# Substitutions in an antibody Fv modelled against a head decoration protein

The target is the head decoration protein from Enterobacterales, possibly a single domain of it: MAHIEEFVHHQPLGGSDDANTAIGAAEIAADTPALTPLMLDATKGLLMPWDGANAGTAIGVLALNVTAGQASVTYYKSGTFRTSDLLWPAGLSAEQKQNAFVGSAVSVN

The starting antibody Fv: VH: QVQLVQSGAEVKKPGASVKVSCKAFGYTFTSSSIHWVRQAPGQGLEWVGWIKPDNGDTNYAQKFQGRVTMTRDTSISTAYMELSRLRSDDTAVYYCARETNMVNFIGIWGQGTMVTVSS VL: DIQMTQSPSSVSASVGDRVTIACRASESLSRNFNWYQQRPGKAPQLLIYAADFLESGVPSRFSGSGSGTDFTLTINSLQPEDFATYYCQQLLDTPLTFGGGTKLEIK

The site consists mostly of loops, around target residues 30–33, 49–53 and 86–92, with helical Ser84, Asp85 and Lys97 alongside. Initially, heavy-chain Trp50 and Glu99 hydrogen-bond to the backbone of target Gly91 and Ala90, respectively, while the light chain covers target Asp31 to Pro33 and reaches Ser84 and Lys97. Numbering runs sequentially along each chain, following no antibody scheme. All structures and binding effects here come from computation, not measurement.

## Heavy-chain asparagine 101 to tryptophan

Introducing tryptophan at heavy-chain 101 is predicted to leave binding intact. In CDR-H3, asparagine grazes target Pro49, Trp50 and Asp51, whereas the indole rests against target Met39, Met48 and Asp51. The added packing brings no evident benefit, and the starting design remains the current lead.

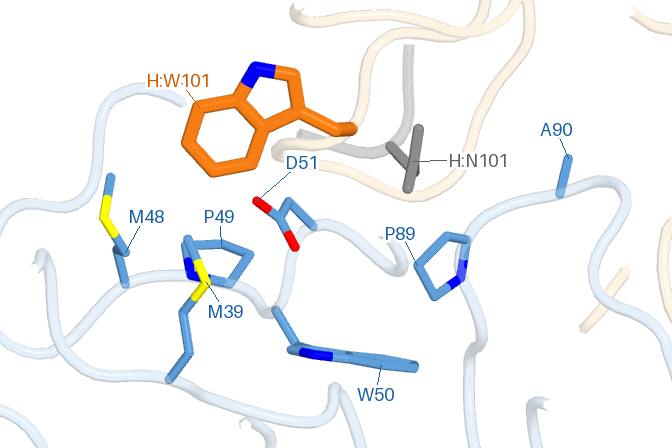
Heavy-chain asparagine 101 (gray) to tryptophan (orange) appears with target residues (blue) including Met39, Met48 and Asp51. Here and below, any dashes link polar atoms that lie close in one sampled model; some don't hold up in repeat predictions, and the text doesn't count them.

## Heavy-chain asparagine 104 to proline

The prediction for proline at heavy-chain 104 is a neutral change. This CDR-H3 position trades a marginal contact with target Ala30 for packing against target Pro89. Hydrogen bonds to the backbone of target Gly52 and Trp88 appear elsewhere, yet the current lead stands.

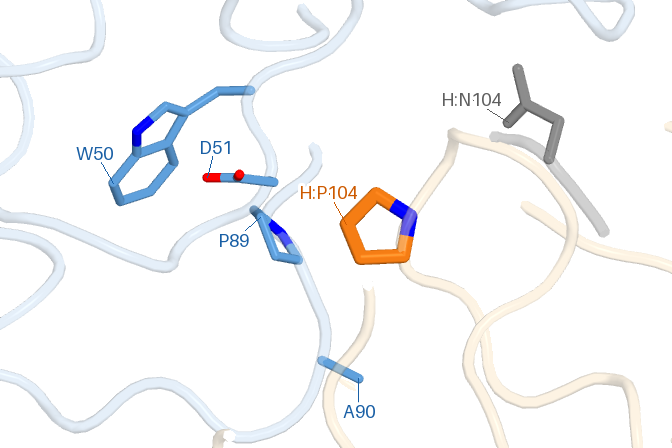
Heavy-chain asparagine 104 to proline appears near target Pro89, with the old binder superimposed on the new pose.

## Light-chain aspartate 93 to serine

Carrying serine at light-chain 93, the Fv is expected to bind like the current lead. The CDR-L3 aspartate forms a salt bridge with target Lys97, which serine scarcely reaches. That charge pair seems dispensable, but the substitution is not retained.

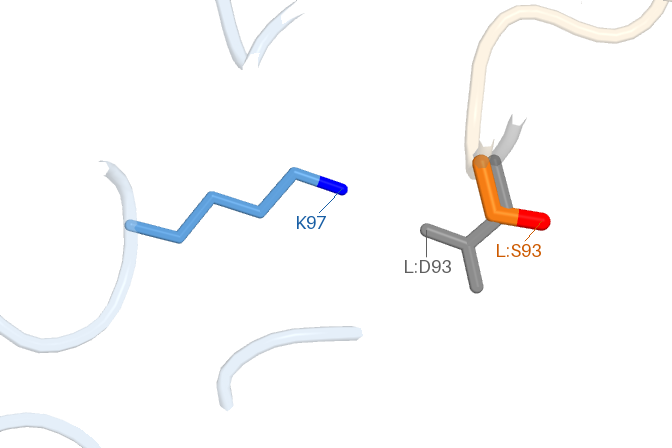
Light-chain aspartate 93 to serine appears beside target Lys97.

## Heavy-chain asparagine 104 to glutamine and phenylalanine 105 to arginine

Compared with the current lead, this double CDR-H3 mutant is predicted to bind better. Heavy-chain Asn104 only brushes target Ala30, while the longer glutamine hydrogen-bonds to the backbone of target Trp88. Heavy-chain Arg105 lies against target Ala30, where phenylalanine has no persistent contact. The pose also shifts, and neither substitution can be credited alone. Both carry forward.

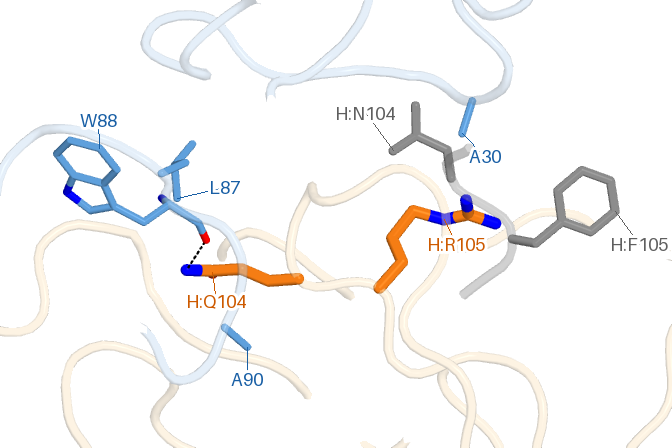
Heavy-chain asparagine 104 to glutamine and phenylalanine 105 to arginine appear with target Ala30 and Trp88, the old binder superimposed on the new pose.

## Light-chain asparagine 32 to valine

Introducing valine at light-chain 32 is predicted to lower binding sharply. In the current lead, this CDR-L1 asparagine lightly contacts target Ser84, Leu86, Leu87 and Trp88, and valine grazes only Leu87. Light-chain Ala50 also loses its packing against target Leu87. A β-branched side chain may fit poorly here, although such faint contacts hardly explain the size of the loss. Asparagine stays.

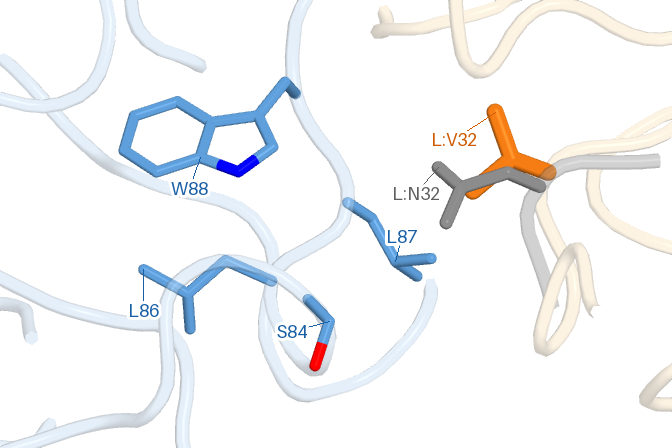
Light-chain asparagine 32 to valine appears with target Ser84 and Leu86 to Trp88.

## Heavy-chain lysine 52 to arginine

The prediction for arginine at heavy-chain 52 is an improvement. The CDR-H2 lysine skims target Asp51, Gly52 and Leu92, whereas arginine hydrogen-bonds to the backbone of target Asp51 and rests on Ala53. Heavy-chain Trp50 gains a bond to the backbone of target Ala90. The guanidinium's reach and multiple donors probably suit this loop, and the mutant becomes the current lead.

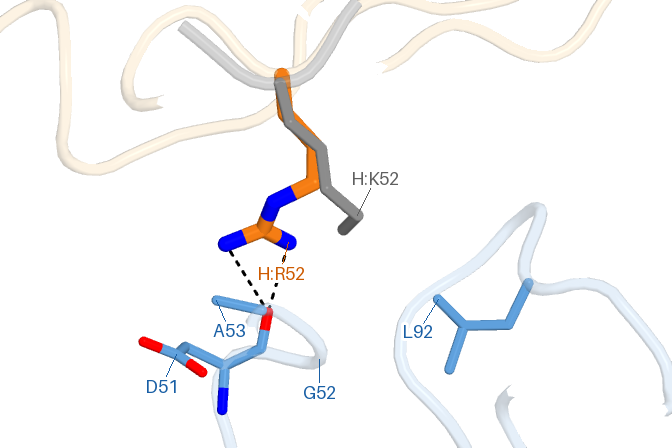
Heavy-chain lysine 52 to arginine appears with target Asp51, Gly52 and Ala53.

## Heavy-chain arginine 105 to lysine

Carrying lysine at heavy-chain 105, the Fv is expected to bind like the current lead. Both side chains lie against target Ala30, suggesting that either aliphatic stem serves and the guanidinium is unnecessary. Arginine is kept.

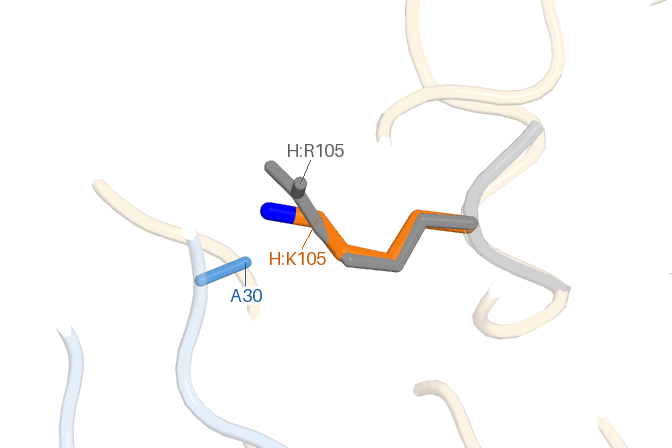
Heavy-chain arginine 105 to lysine appears beside target Ala30.

## Heavy-chain methionine 102 to glycine

Set against the current lead, the heavy-chain Gly102 mutant has equivalent computed binding. The CDR-H3 methionine packs against target Asp51 and Pro89, while glycine leaves only glancing contacts, and heavy-chain Trp50 loses its bond to target Ala90. The contacts do not explain this tolerance. Methionine remains.

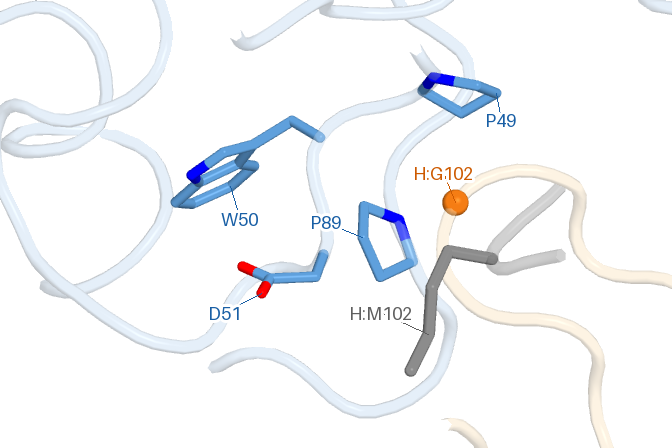
Heavy-chain methionine 102 to glycine appears with target Asp51 and Pro89.

## Light-chain phenylalanine 53 to asparagine

Introducing asparagine at light-chain 53 is predicted to preserve binding. The CDR-L2 ring covers target Asp31, Thr32, Pro33 and Asn65, whereas the amide hydrogen-bonds to Asn65. Heavy-chain Arg105 replaces light-chain Tyr49 in bonding to the backbone of target Asp31. New polar contacts may offset the lost packing, and the current lead is unchanged.

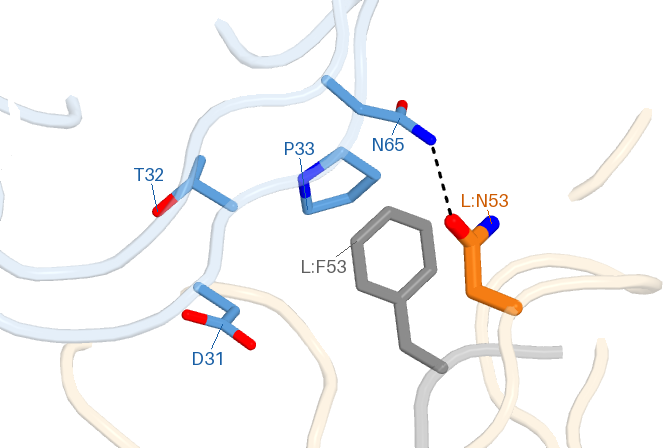
Light-chain phenylalanine 53 to asparagine appears with target Asp31 to Pro33 and Asn65.

## Heavy-chain isoleucine 34 to methionine

The prediction for methionine at heavy-chain 34 is a neutral change. Neither side chain at this CDR-H1 position makes lasting contact with the target, which fits that result. Isoleucine stays.

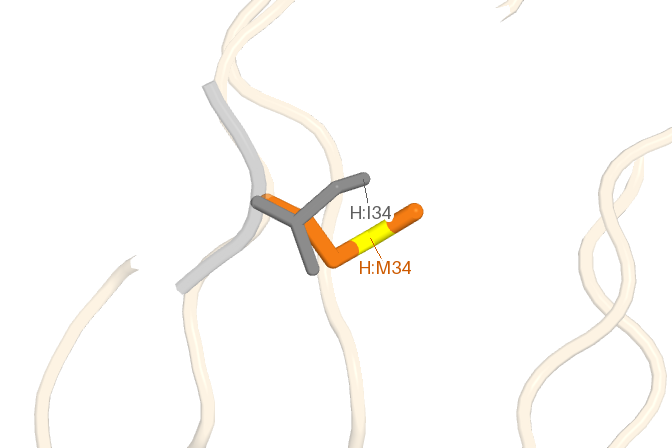
Heavy-chain isoleucine 34 to methionine appears with no target residue near enough to draw.

## Heavy-chain aspartate 54 to tyrosine

Carrying tyrosine at heavy-chain 54, the Fv is expected to match the current lead. This CDR-H2 ring settles on target Ala53, which aspartate only brushes. Heavy-chain Arg52 gains contacts with target Gly52, but heavy-chain Trp50 loses its bond to target Ala90. These effects may cancel, and the substitution is set aside.

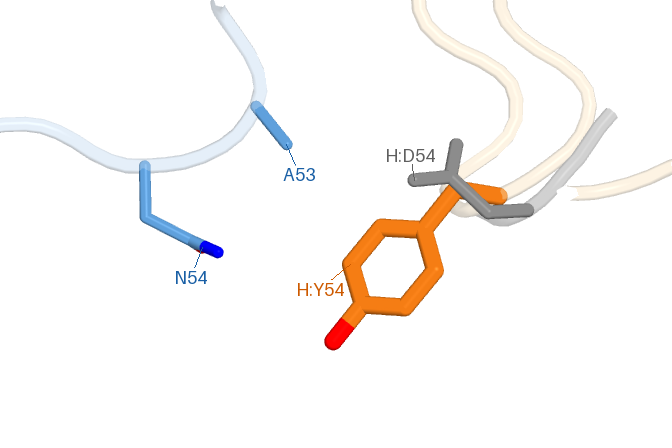
Heavy-chain aspartate 54 to tyrosine appears with target Ala53 and Asn54.

## Heavy-chain glutamine 104 to phenylalanine

Compared with the current lead, the heavy-chain Phe104 mutant is predicted to bind far worse. The ring packs against target Pro33 and Leu87 but cannot replace glutamine's hydrogen bond to the backbone of target Trp88. Heavy-chain Trp50 and Asn59 also lose bonds to target Ala90 and Gly91, respectively. Aromatic bulk here appears to disrupt polar pairing along the loop, and glutamine is retained.

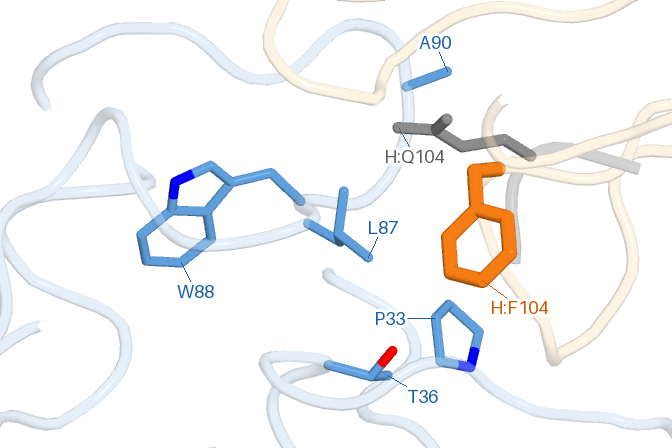
Heavy-chain glutamine 104 to phenylalanine appears with target Pro33, Leu87 and Trp88.

## Heavy-chain aspartate 57 to glutamine and light-chain leucine 92 to phenylalanine

Introducing these two substitutions is predicted to lower binding. Heavy-chain 57, in CDR-H2, still only grazes the target, now at Ala53 as well as Gln96. Light-chain 92, in CDR-L3, keeps its packing against target Ser84 and its backbone bond to target Lys97. The cost may be indirect, since light-chain Asp93 loses its salt bridge and heavy-chain Trp50 its bond to target Ala90. However, each loss is tolerated in other mutants, so the cause is unresolved. Neither substitution is kept.

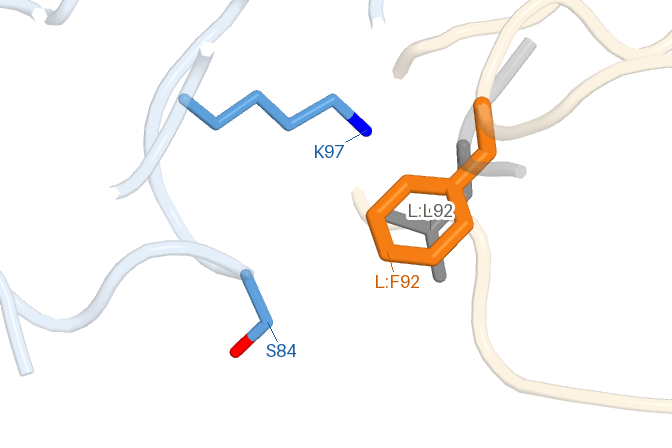
Light-chain leucine 92 to phenylalanine appears with target Ser84 and Lys97.

## Heavy-chain arginine 105 to tyrosine and light-chain threonine 94 to leucine

The prediction for this pair is a large setback. Heavy-chain Tyr105 gives up arginine's contact with target Ala30, while light-chain Leu94, in CDR-L3, extends threonine's packing from target Gly91 to include Leu92. The pose shifts and, although new contacts form, heavy-chain Trp50, Arg52 and Asn59 lose bonds to target Ala90, Asp51 and Gly91, respectively. This rearrangement may account for the loss, but neither substitution is isolated. Both are dropped.

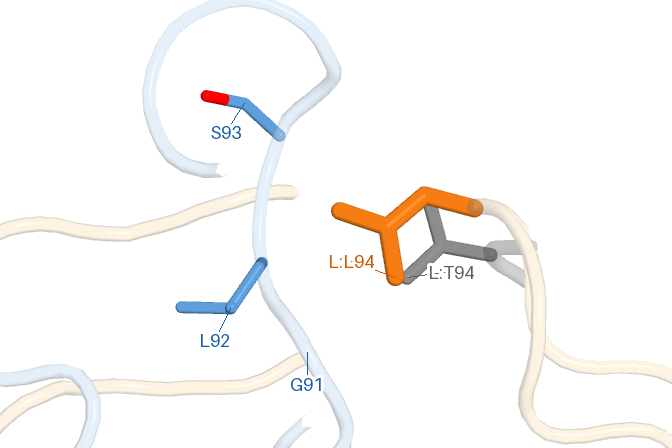
Light-chain threonine 94 to leucine appears with target Gly91, Leu92 and Ser93.

## Light-chain arginine 31 to tyrosine

Carrying tyrosine at light-chain 31, the Fv is expected to bind like the current lead. The CDR-L1 ring leans on target Leu87, which arginine hardly reaches. This extra nonpolar contact seems to add little, and arginine remains.

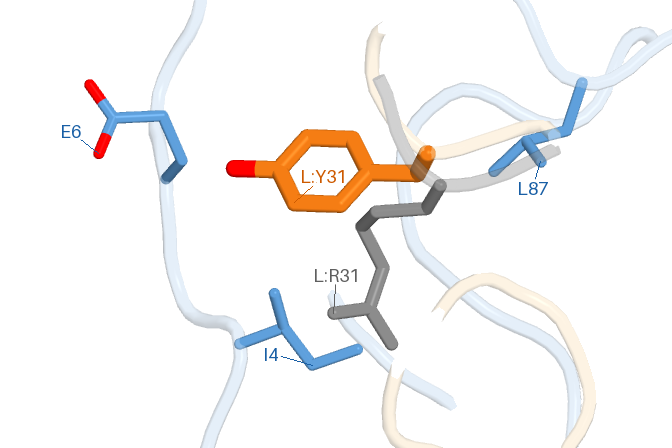
Light-chain arginine 31 to tyrosine appears with target Ile4, Glu6 and Leu87.

## Heavy-chain valine 103 to isoleucine

Set against the current lead, the heavy-chain Ile103 mutant has better computed binding. Both CDR-H3 side chains rest on target Pro49, and the additional carbon may fill that space more closely. Heavy-chain Trp50 gains packing against target Leu92, while the salt bridge of light-chain Asp93 disappears. The substitution carries forward.

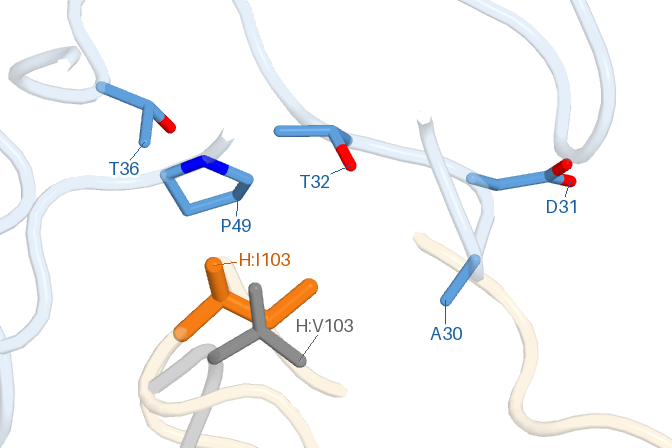
Heavy-chain valine 103 to isoleucine appears with target Thr32, Thr36 and Pro49.

## Light-chain asparagine 32 to threonine

Introducing threonine at light-chain 32 is predicted to lower binding greatly. In the current lead, asparagine hydrogen-bonds to the backbone of target Ser84, whereas threonine packs against target Leu87. Heavy-chain Trp50 also loses its bond to target Gly91 and its packing against Leu92. Threonine is polar but branched like valine, so the amide's shape and reach probably matter more than polarity alone. Asparagine stays.

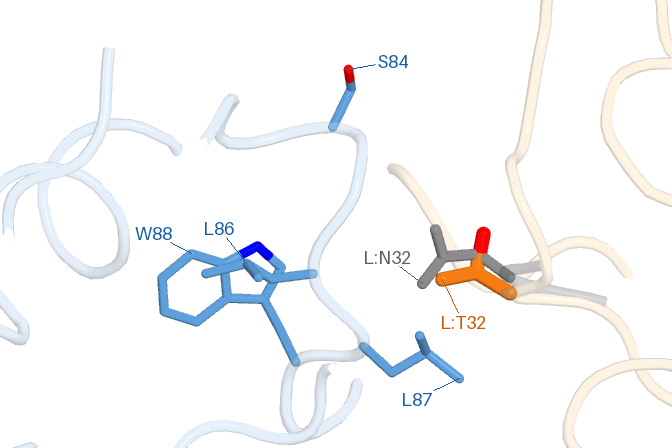
Light-chain asparagine 32 to threonine appears with target Ser84 and Leu87.

## Light-chain tyrosine 49 to asparagine and alanine 50 to isoleucine

The prediction for this double mutant is a large setback. Light-chain Tyr49, a framework residue, hydrogen-bonds to the backbone of target Asp31, but the shorter asparagine makes no stable contact. In CDR-L2, isoleucine keeps alanine's packing against target Pro33 and adds Leu87. Neighboring contacts with target Ala30 and Thr32 are lost. The missing bond, crowding or both could be responsible, and the current lead stands.

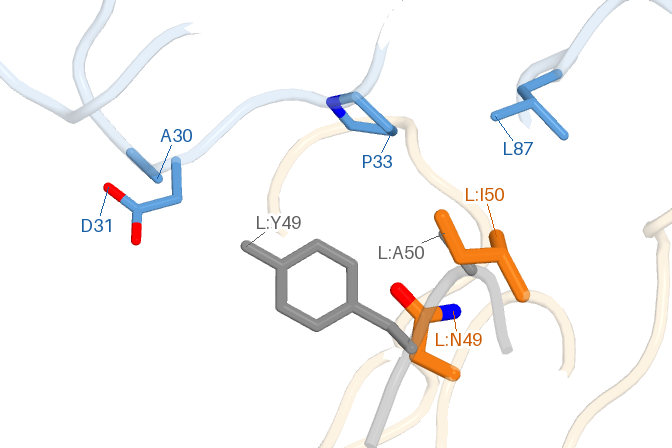
Light-chain tyrosine 49 to asparagine and alanine 50 to isoleucine appear with target Asp31, Pro33 and Leu87.

## The final design and what the target favors

The best design overall combines heavy-chain lysine 52 to arginine, valine 103 to isoleucine, asparagine 104 to glutamine and phenylalanine 105 to arginine. It is predicted to bind far better than the start, with a confidently modelled interface.

Its sequence: VH: QVQLVQSGAEVKKPGASVKVSCKAFGYTFTSSSIHWVRQAPGQGLEWVGWIRPDNGDTNYAQKFQGRVTMTRDTSISTAYMELSRLRSDDTAVYYCARETNMIQRIGIWGQGTMVTVSS VL: DIQMTQSPSSVSASVGDRVTIACRASESLSRNFNWYQQRPGKAPQLLIYAADFLESGVPSRFSGSGSGTDFTLTINSLQPEDFATYYCQQLLDTPLTFGGGTKLEIK

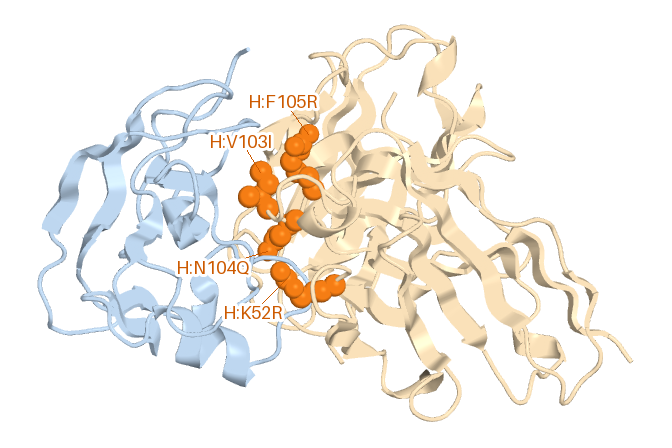
The final complex shows the target in pale blue and the Fv in pale orange, with side chains that differ from the start as orange spheres.

The predictions favor side chains that hydrogen-bond to the target's backbone. Heavy-chain Gln104, Glu99, Trp50 and Asn59 engage target Trp88, Ala90 and Gly91, and heavy-chain Arg52 reaches target Asp51. Light-chain Asn32 and Tyr49 hold target Ser84 and Asp31. Single substitutions support arginine at heavy-chain 52 and amides at heavy-chain 104 and light-chain 32, while the other roles rest mainly on modelled contacts.

Around these bonds, the predictions favor isoleucine at heavy-chain 103 against target Pro49 and accept arginine or lysine at heavy-chain 105 against target Ala30. They tolerate smaller residues at heavy-chain 102 and light-chain 53 and 93, and show no gain from aromatics at heavy-chain 54 and 101 or light-chain 31. They disfavor β-branched residues at light-chain 32 and phenylalanine at heavy-chain 104, as well as three pairs: heavy-chain Gln57 with light-chain Phe92, heavy-chain Tyr105 with light-chain Leu94, and light-chain Asn49 with Ile50. Added nonpolar packing is generally not predicted to make up for disrupting the network of backbone hydrogen bonds.